# Designing an antibody Fv against a bacterial GIY-YIG nuclease family protein

Much of this site offers a binder little to grip: small nonpolar side chains and stretches of backbone along the target's C-terminal tail, with nearby strands and a helix adding a few larger groups. The problem is to cover these greasy patches closely while leaving the polar backbone with hydrogen-bond partners. The target is a bacterial GIY-YIG nuclease family protein, possibly just one domain of it. All structures and binding effects here are computed predictions, however plausible, and none is a measurement.

Target sequence: MSWFTYLVECSDGSYYVGITKDLASRVAEHNAGKGASWTRIRRPVKLRFAQPFPSKSDARKREAEIKGWRREKKEALWRSAVNVLGSPG

Starting Fv: VH: EVQLVESGGGVVQPGRSLRLSCAASGFTSDSYSDHWVRQAPGKGLEWVAVIFVKGGYIYYADSVKGRFTISRDNSKSTLYLQMNNLRAEDTAVYYCARDRGGSGSGSPYNPWLLAYWGQGTLVTVSS VL: QSVLTQPPSVSAAPGQKVTISCSGSSSNIGYGEVSWYQQLPGTAPKLLIYDDNKRPSGIPDRFSGSKSGTSATLGITGLQTGDEADYYCGTLDLSKMTLVFGGGTKLTVL

Binder residues carry H: (heavy chain) or L: (light chain), and target residues have no prefix. Numbering is sequential along each chain and follows no antibody scheme. Each round modifies the running best, initially the starting Fv, and is judged against it.

## Round 1: L:M97I

The predicted interaction with the target is essentially unaffected by L:M97I. The methionine in CDR-L3 rests against V84, whereas the branched isoleucine reaches F4, and L:Y31 picks up K46. One nonpolar contact seems to substitute for another. The methionine stays.

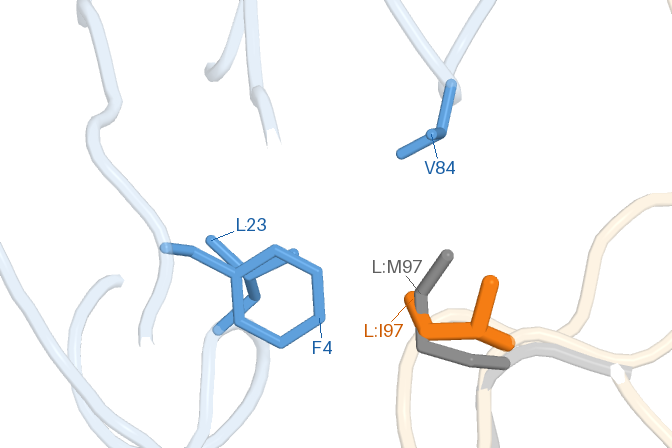
L:M97I near F4, L23 and V84, with the old side chain in gray, the new one in orange and target residues in blue. Each close-up shows one of several predicted models, with close polar atoms joined by dashes; the text goes by what most predictions agree on, which may be fewer bonds.

## Round 2: H:P111S

With H:P111S, predicted binding deteriorates versus the running best. The CDR-H3 proline lies against L85 and G86, while serine only grazes N83 through G86. H:W112 gains contact with L85, but H:Y109 loses A81. Proline probably supplies both a compact nonpolar surface and a restrained loop shape, so far as the contacts suggest. It is retained.

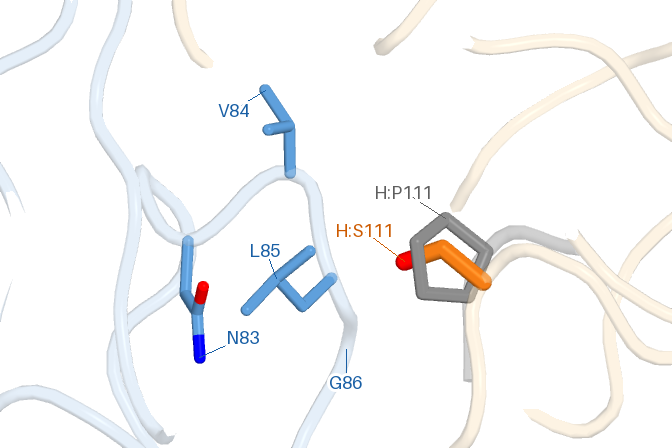
H:P111S beside N83, V84, L85 and G86.

## Round 3: H:Y57T

The H:Y57T variant is predicted to be about as good a binder as the running best. This CDR-H2 tyrosine hydrogen-bonds to Q51 and covers P52, V82 and V84. Threonine keeps only P52, and the contacts do not explain why that loss costs so little. The tyrosine stays.

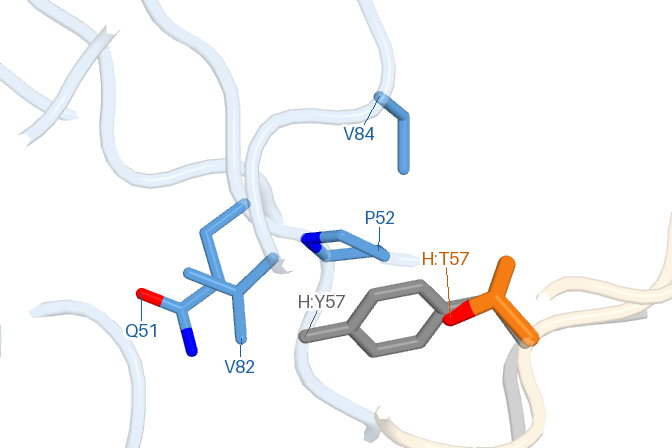
H:Y57T with Q51, P52, V82 and V84.

## Round 4: H:P111L

The computed effect of H:P111L on binding is strongly unfavorable. Leucine meets V84 instead of L85 and G86, and H:P108 loses G89. Since both a small polar residue and a larger nonpolar one fare worse here, proline's shape and backbone constraint probably matter more than hydrophobicity alone. Proline remains.

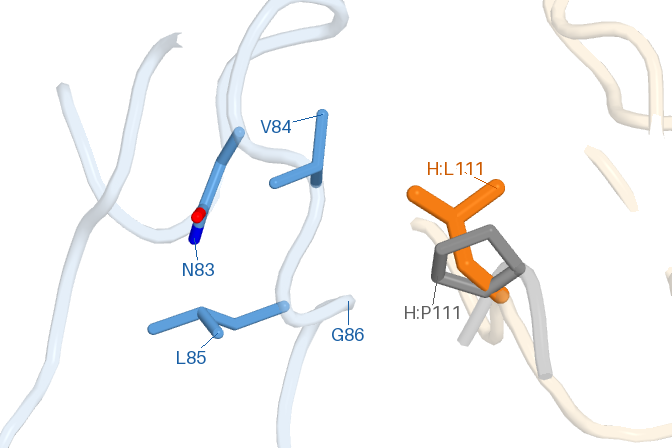
H:P111L next to the target segment from N83 to G86.

## Round 5: L:S95L

The modelled interaction suffers with L:S95L. Serine in CDR-L3 just brushes A24, and leucine makes a real contact with it. An added nonpolar contact is evidently no guarantee of improvement, and the contacts leave the decline unexplained. The serine is kept.

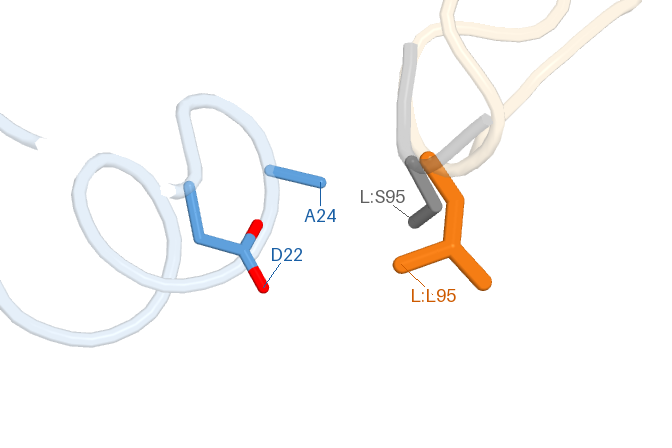
L:S95L near D22 and A24.

## Round 6: H:Y57R and H:Y109M

With H:Y57R and H:Y109M together, predicted binding falls below the running best. Arginine keeps V84 and hydrogen-bonds to the V82 backbone, but gives up Q51 and P52. In CDR-H3, methionine loses the tyrosine's A81 contact and backbone bond to S87, only skimming P88 and G89.

The whole pose shifts. H:F52 moves from V84 to G86, H:K54 leaves A81 and H:P108 leaves G89, while hydrogen bonds appear from H:Y59 to the V84 backbone and from the H:G104 backbone to R79. Neither replacement can be blamed individually, and both are dropped.

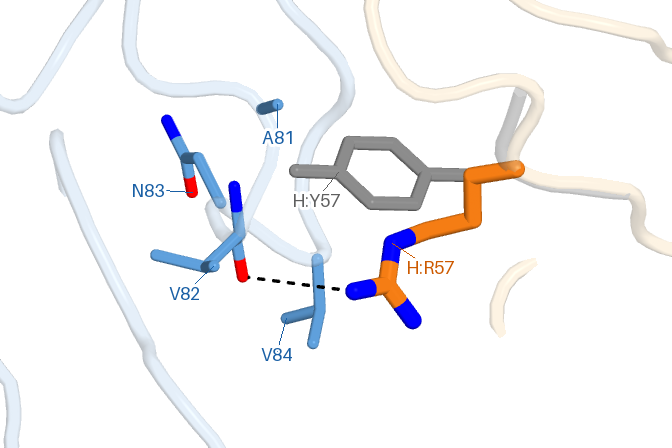
H:Y57R near A81, V82, N83 and V84, with the old binder laid onto the new pose.

## Round 7: H:P108H

The H:P108H variant is expected to bind about as well as the running best. This CDR-H3 proline contacts G89, the last residue of the target. Histidine adds P88 and a hydrogen bond to the G89 backbone, but contacts with a potentially mobile chain end may be worth little. Proline stays.

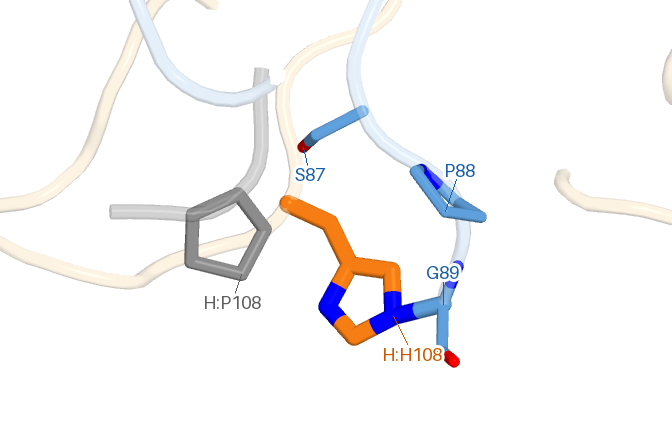
H:P108H alongside S87, P88 and G89.

## Round 8: L:D52N

The predicted effect of L:D52N on binding is favorable. Neither residue at this CDR-L2 position touches the target consistently, so contacts cannot account for the gain. Removing a negative charge might act through electrostatics or loop conformation, but that is conjecture. This variant becomes the running best.

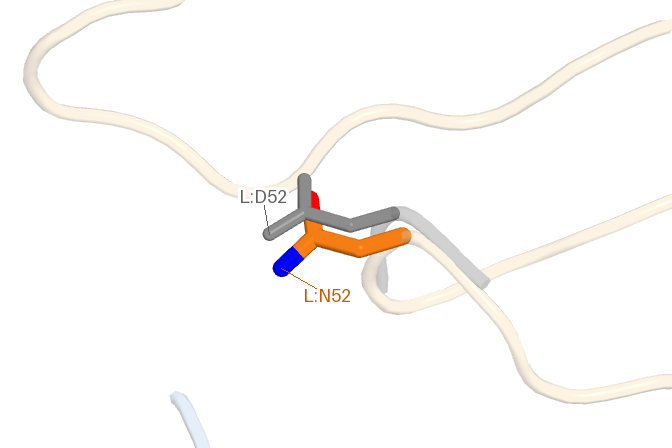
L:D52N, with no target residue close enough to be drawn.

## Round 9: H:Y59F

The computed interaction benefits from H:Y59F. The CDR-H2 tyrosine makes only glancing contact with F4 and P52, whereas phenylalanine settles against F4, P52 and V84. The H:Y57 hydrogen bond to Q51, seen in the starting model, also returns. Without a hydroxyl that is costly to bury, the ring can probably sit closer to this nonpolar patch. The replacement is carried forward.

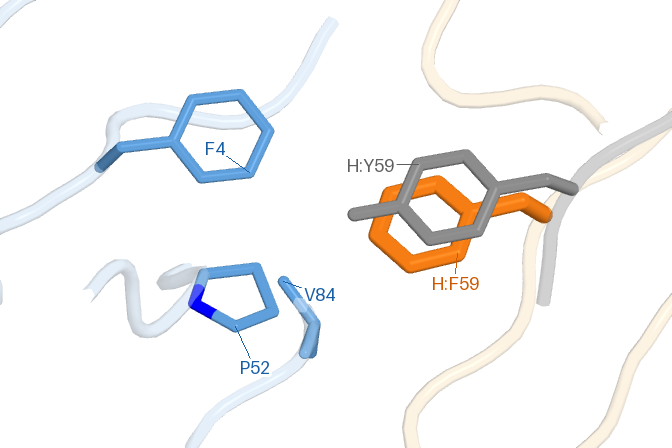
H:Y59F facing F4, P52 and V84.

## Round 10: H:P108K

With H:P108K, predicted binding holds steady versus the running best. The proline now only grazes S87 through G89. Lysine lies against P88 and G89, and L:M97 gains L23. As with histidine, fuller contact with the tip of the tail brings no clear benefit, so proline stays.

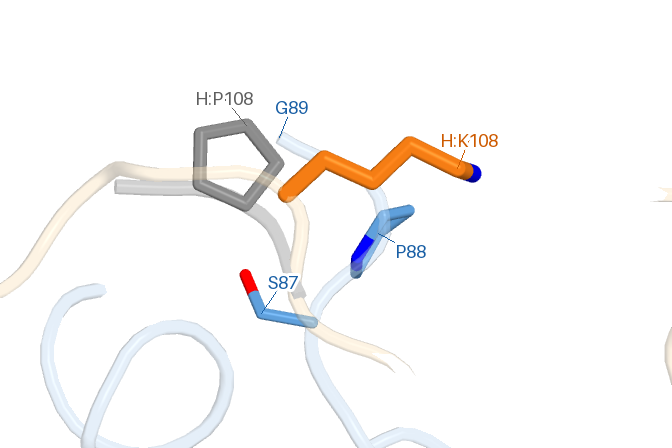
H:P108K beside S87, P88 and G89.

## Round 11: H:Y109Q

In the prediction, the H:Y109Q variant is roughly the equal of the running best as a binder. Here the tyrosine contacts A81 and hydrogen-bonds to the backbones of A81 and N83. Glutamine loses all of that but preserves the backbone-to-backbone bond with S87, which suggests that the main chain matters more than the ring. The tyrosine is retained.

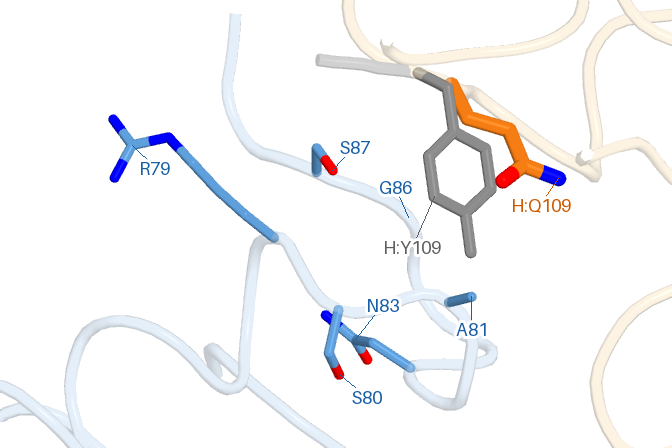
H:Y109Q among R79, A81, N83 and S87.

## Round 12: H:Y57I

The modelled effect of H:Y57I on binding is unfavorable. Isoleucine keeps P52 and V84 but loses V82 and the Q51 hydrogen bond. Those losses are an incomplete explanation, because threonine gave up even more without a clear penalty. Either a hydroxyl is useful here, or the position has become more demanding since L:D52N and H:Y59F were added. Tyrosine stays.

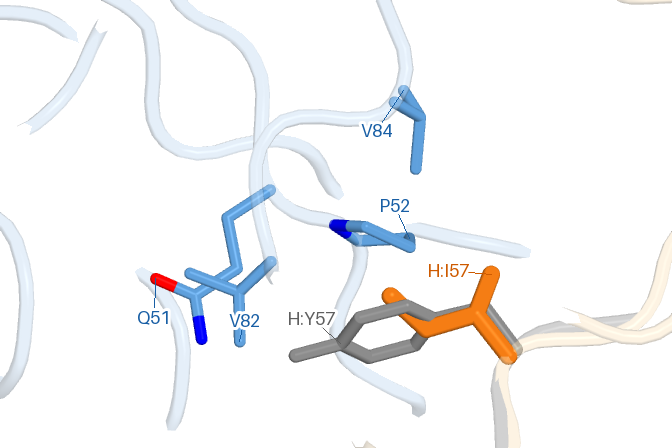
H:Y57I with Q51, P52, V82 and V84.

## Round 13: L:Y31D

The predicted interaction with the target weakens with L:Y31D. The CDR-L1 tyrosine leans on L47, while aspartate loses it and hardly reaches A24. A short, charged side chain is probably a poor cover for a leucine. The replacement is discarded.

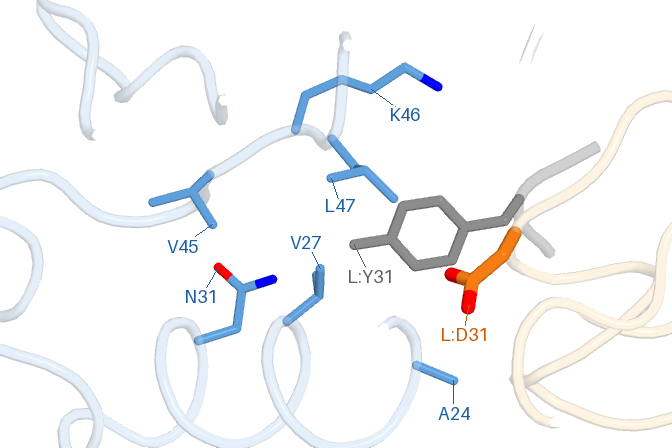
L:Y31D near A24, V27 and L47.

## Round 14: L:Y31F

With L:Y31F, computed binding stays level with the running best. Phenylalanine keeps L47 and also reaches L85. Taken with the aspartate result, this suggests that the ring is useful and the hydroxyl dispensable. With no clear gain, tyrosine remains.

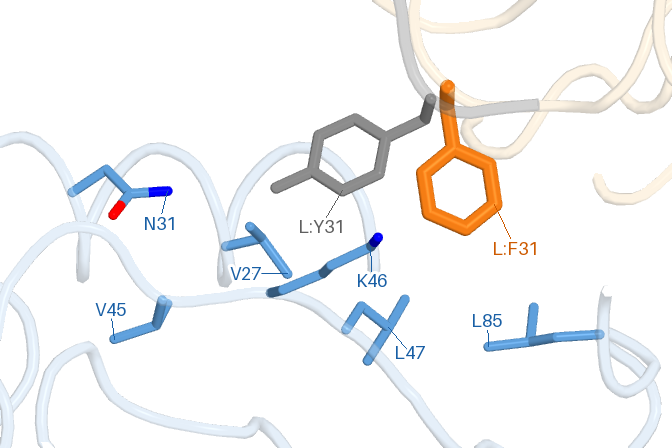
L:Y31F near V27, L47 and L85.

## Round 15: H:G55T and L:E33Y

The variant carrying H:G55T and L:E33Y is predicted to be a better binder than the running best. Neither the CDR-H2 glycine nor the CDR-L1 glutamate has a persistent contact in the running best. Threonine now meets A81 and V82, and tyrosine lies against P88, a common pairing of an aromatic ring with proline.

Elsewhere, H:G104 forms a backbone-to-backbone bond with R79, H:N110 reaches P88 and L:M97 gains L23. Fuller coverage of the tail plausibly explains the gain, but the credit cannot be divided between the two replacements. Both are kept.

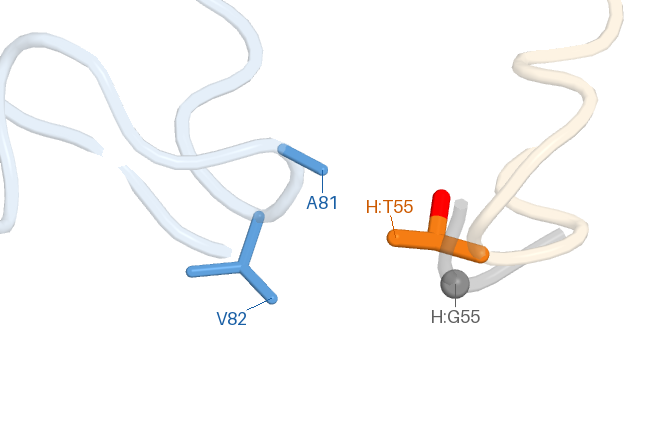
H:G55T next to A81 and V82.

## The resulting design

The overall best comes from round 15 and carries H:G55T, H:Y59F, L:E33Y and L:D52N. Its predicted binding is far better than that of the starting Fv, and its interface is modelled with confidence.

Final Fv: VH: EVQLVESGGGVVQPGRSLRLSCAASGFTSDSYSDHWVRQAPGKGLEWVAVIFVKTGYIFYADSVKGRFTISRDNSKSTLYLQMNNLRAEDTAVYYCARDRGGSGSGSPYNPWLLAYWGQGTLVTVSS VL: QSVLTQPPSVSAAPGQKVTISCSGSSSNIGYGYVSWYQQLPGTAPKLLIYDNNKRPSGIPDRFSGSKSGTSATLGITGLQTGDEADYYCGTLDLSKMTLVFGGGTKLTVL

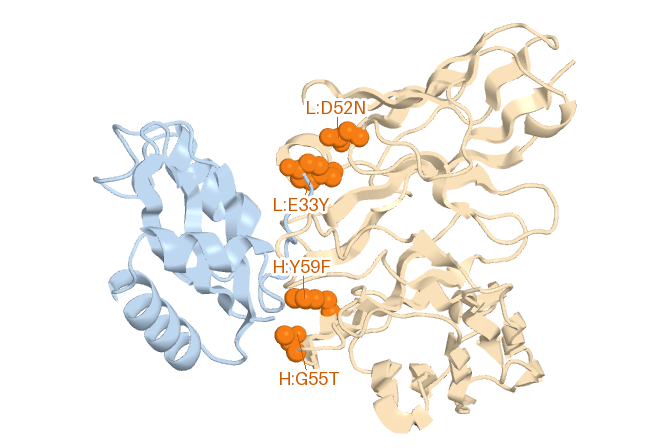
The final complex, with the target in pale blue, the binder in pale orange and side chains that differ from the start as orange spheres.

## What this target wants from a binder

The predictions favor close nonpolar coverage of F4, P52 and V84. Phenylalanine at H:59 reaches all three, supported by H:F52, H:Y57 and L:M97. Tyrosine is the safest choice at H:57, although threonine is tolerated in the starting design. An aromatic ring suits L:31, on the side where L:L94 covers L23, A24 and L47.

Along the tail, the models favor proline at H:111, set among hydrogen bonds from H:W112 to the V84 backbone and from the H:109 backbone to S87. Threonine at H:55 and tyrosine at L:33 are favored as a pair, and asparagine is preferred to aspartate at L:52 for reasons the contacts do not reveal. Several side chains are tolerated at H:108, as are glutamine at H:109 and isoleucine at L:97.

The predictions argue against serine and especially leucine at H:111, aspartate at L:31, leucine at L:95, isoleucine at H:57, and the combination of H:Y57R with H:Y109M.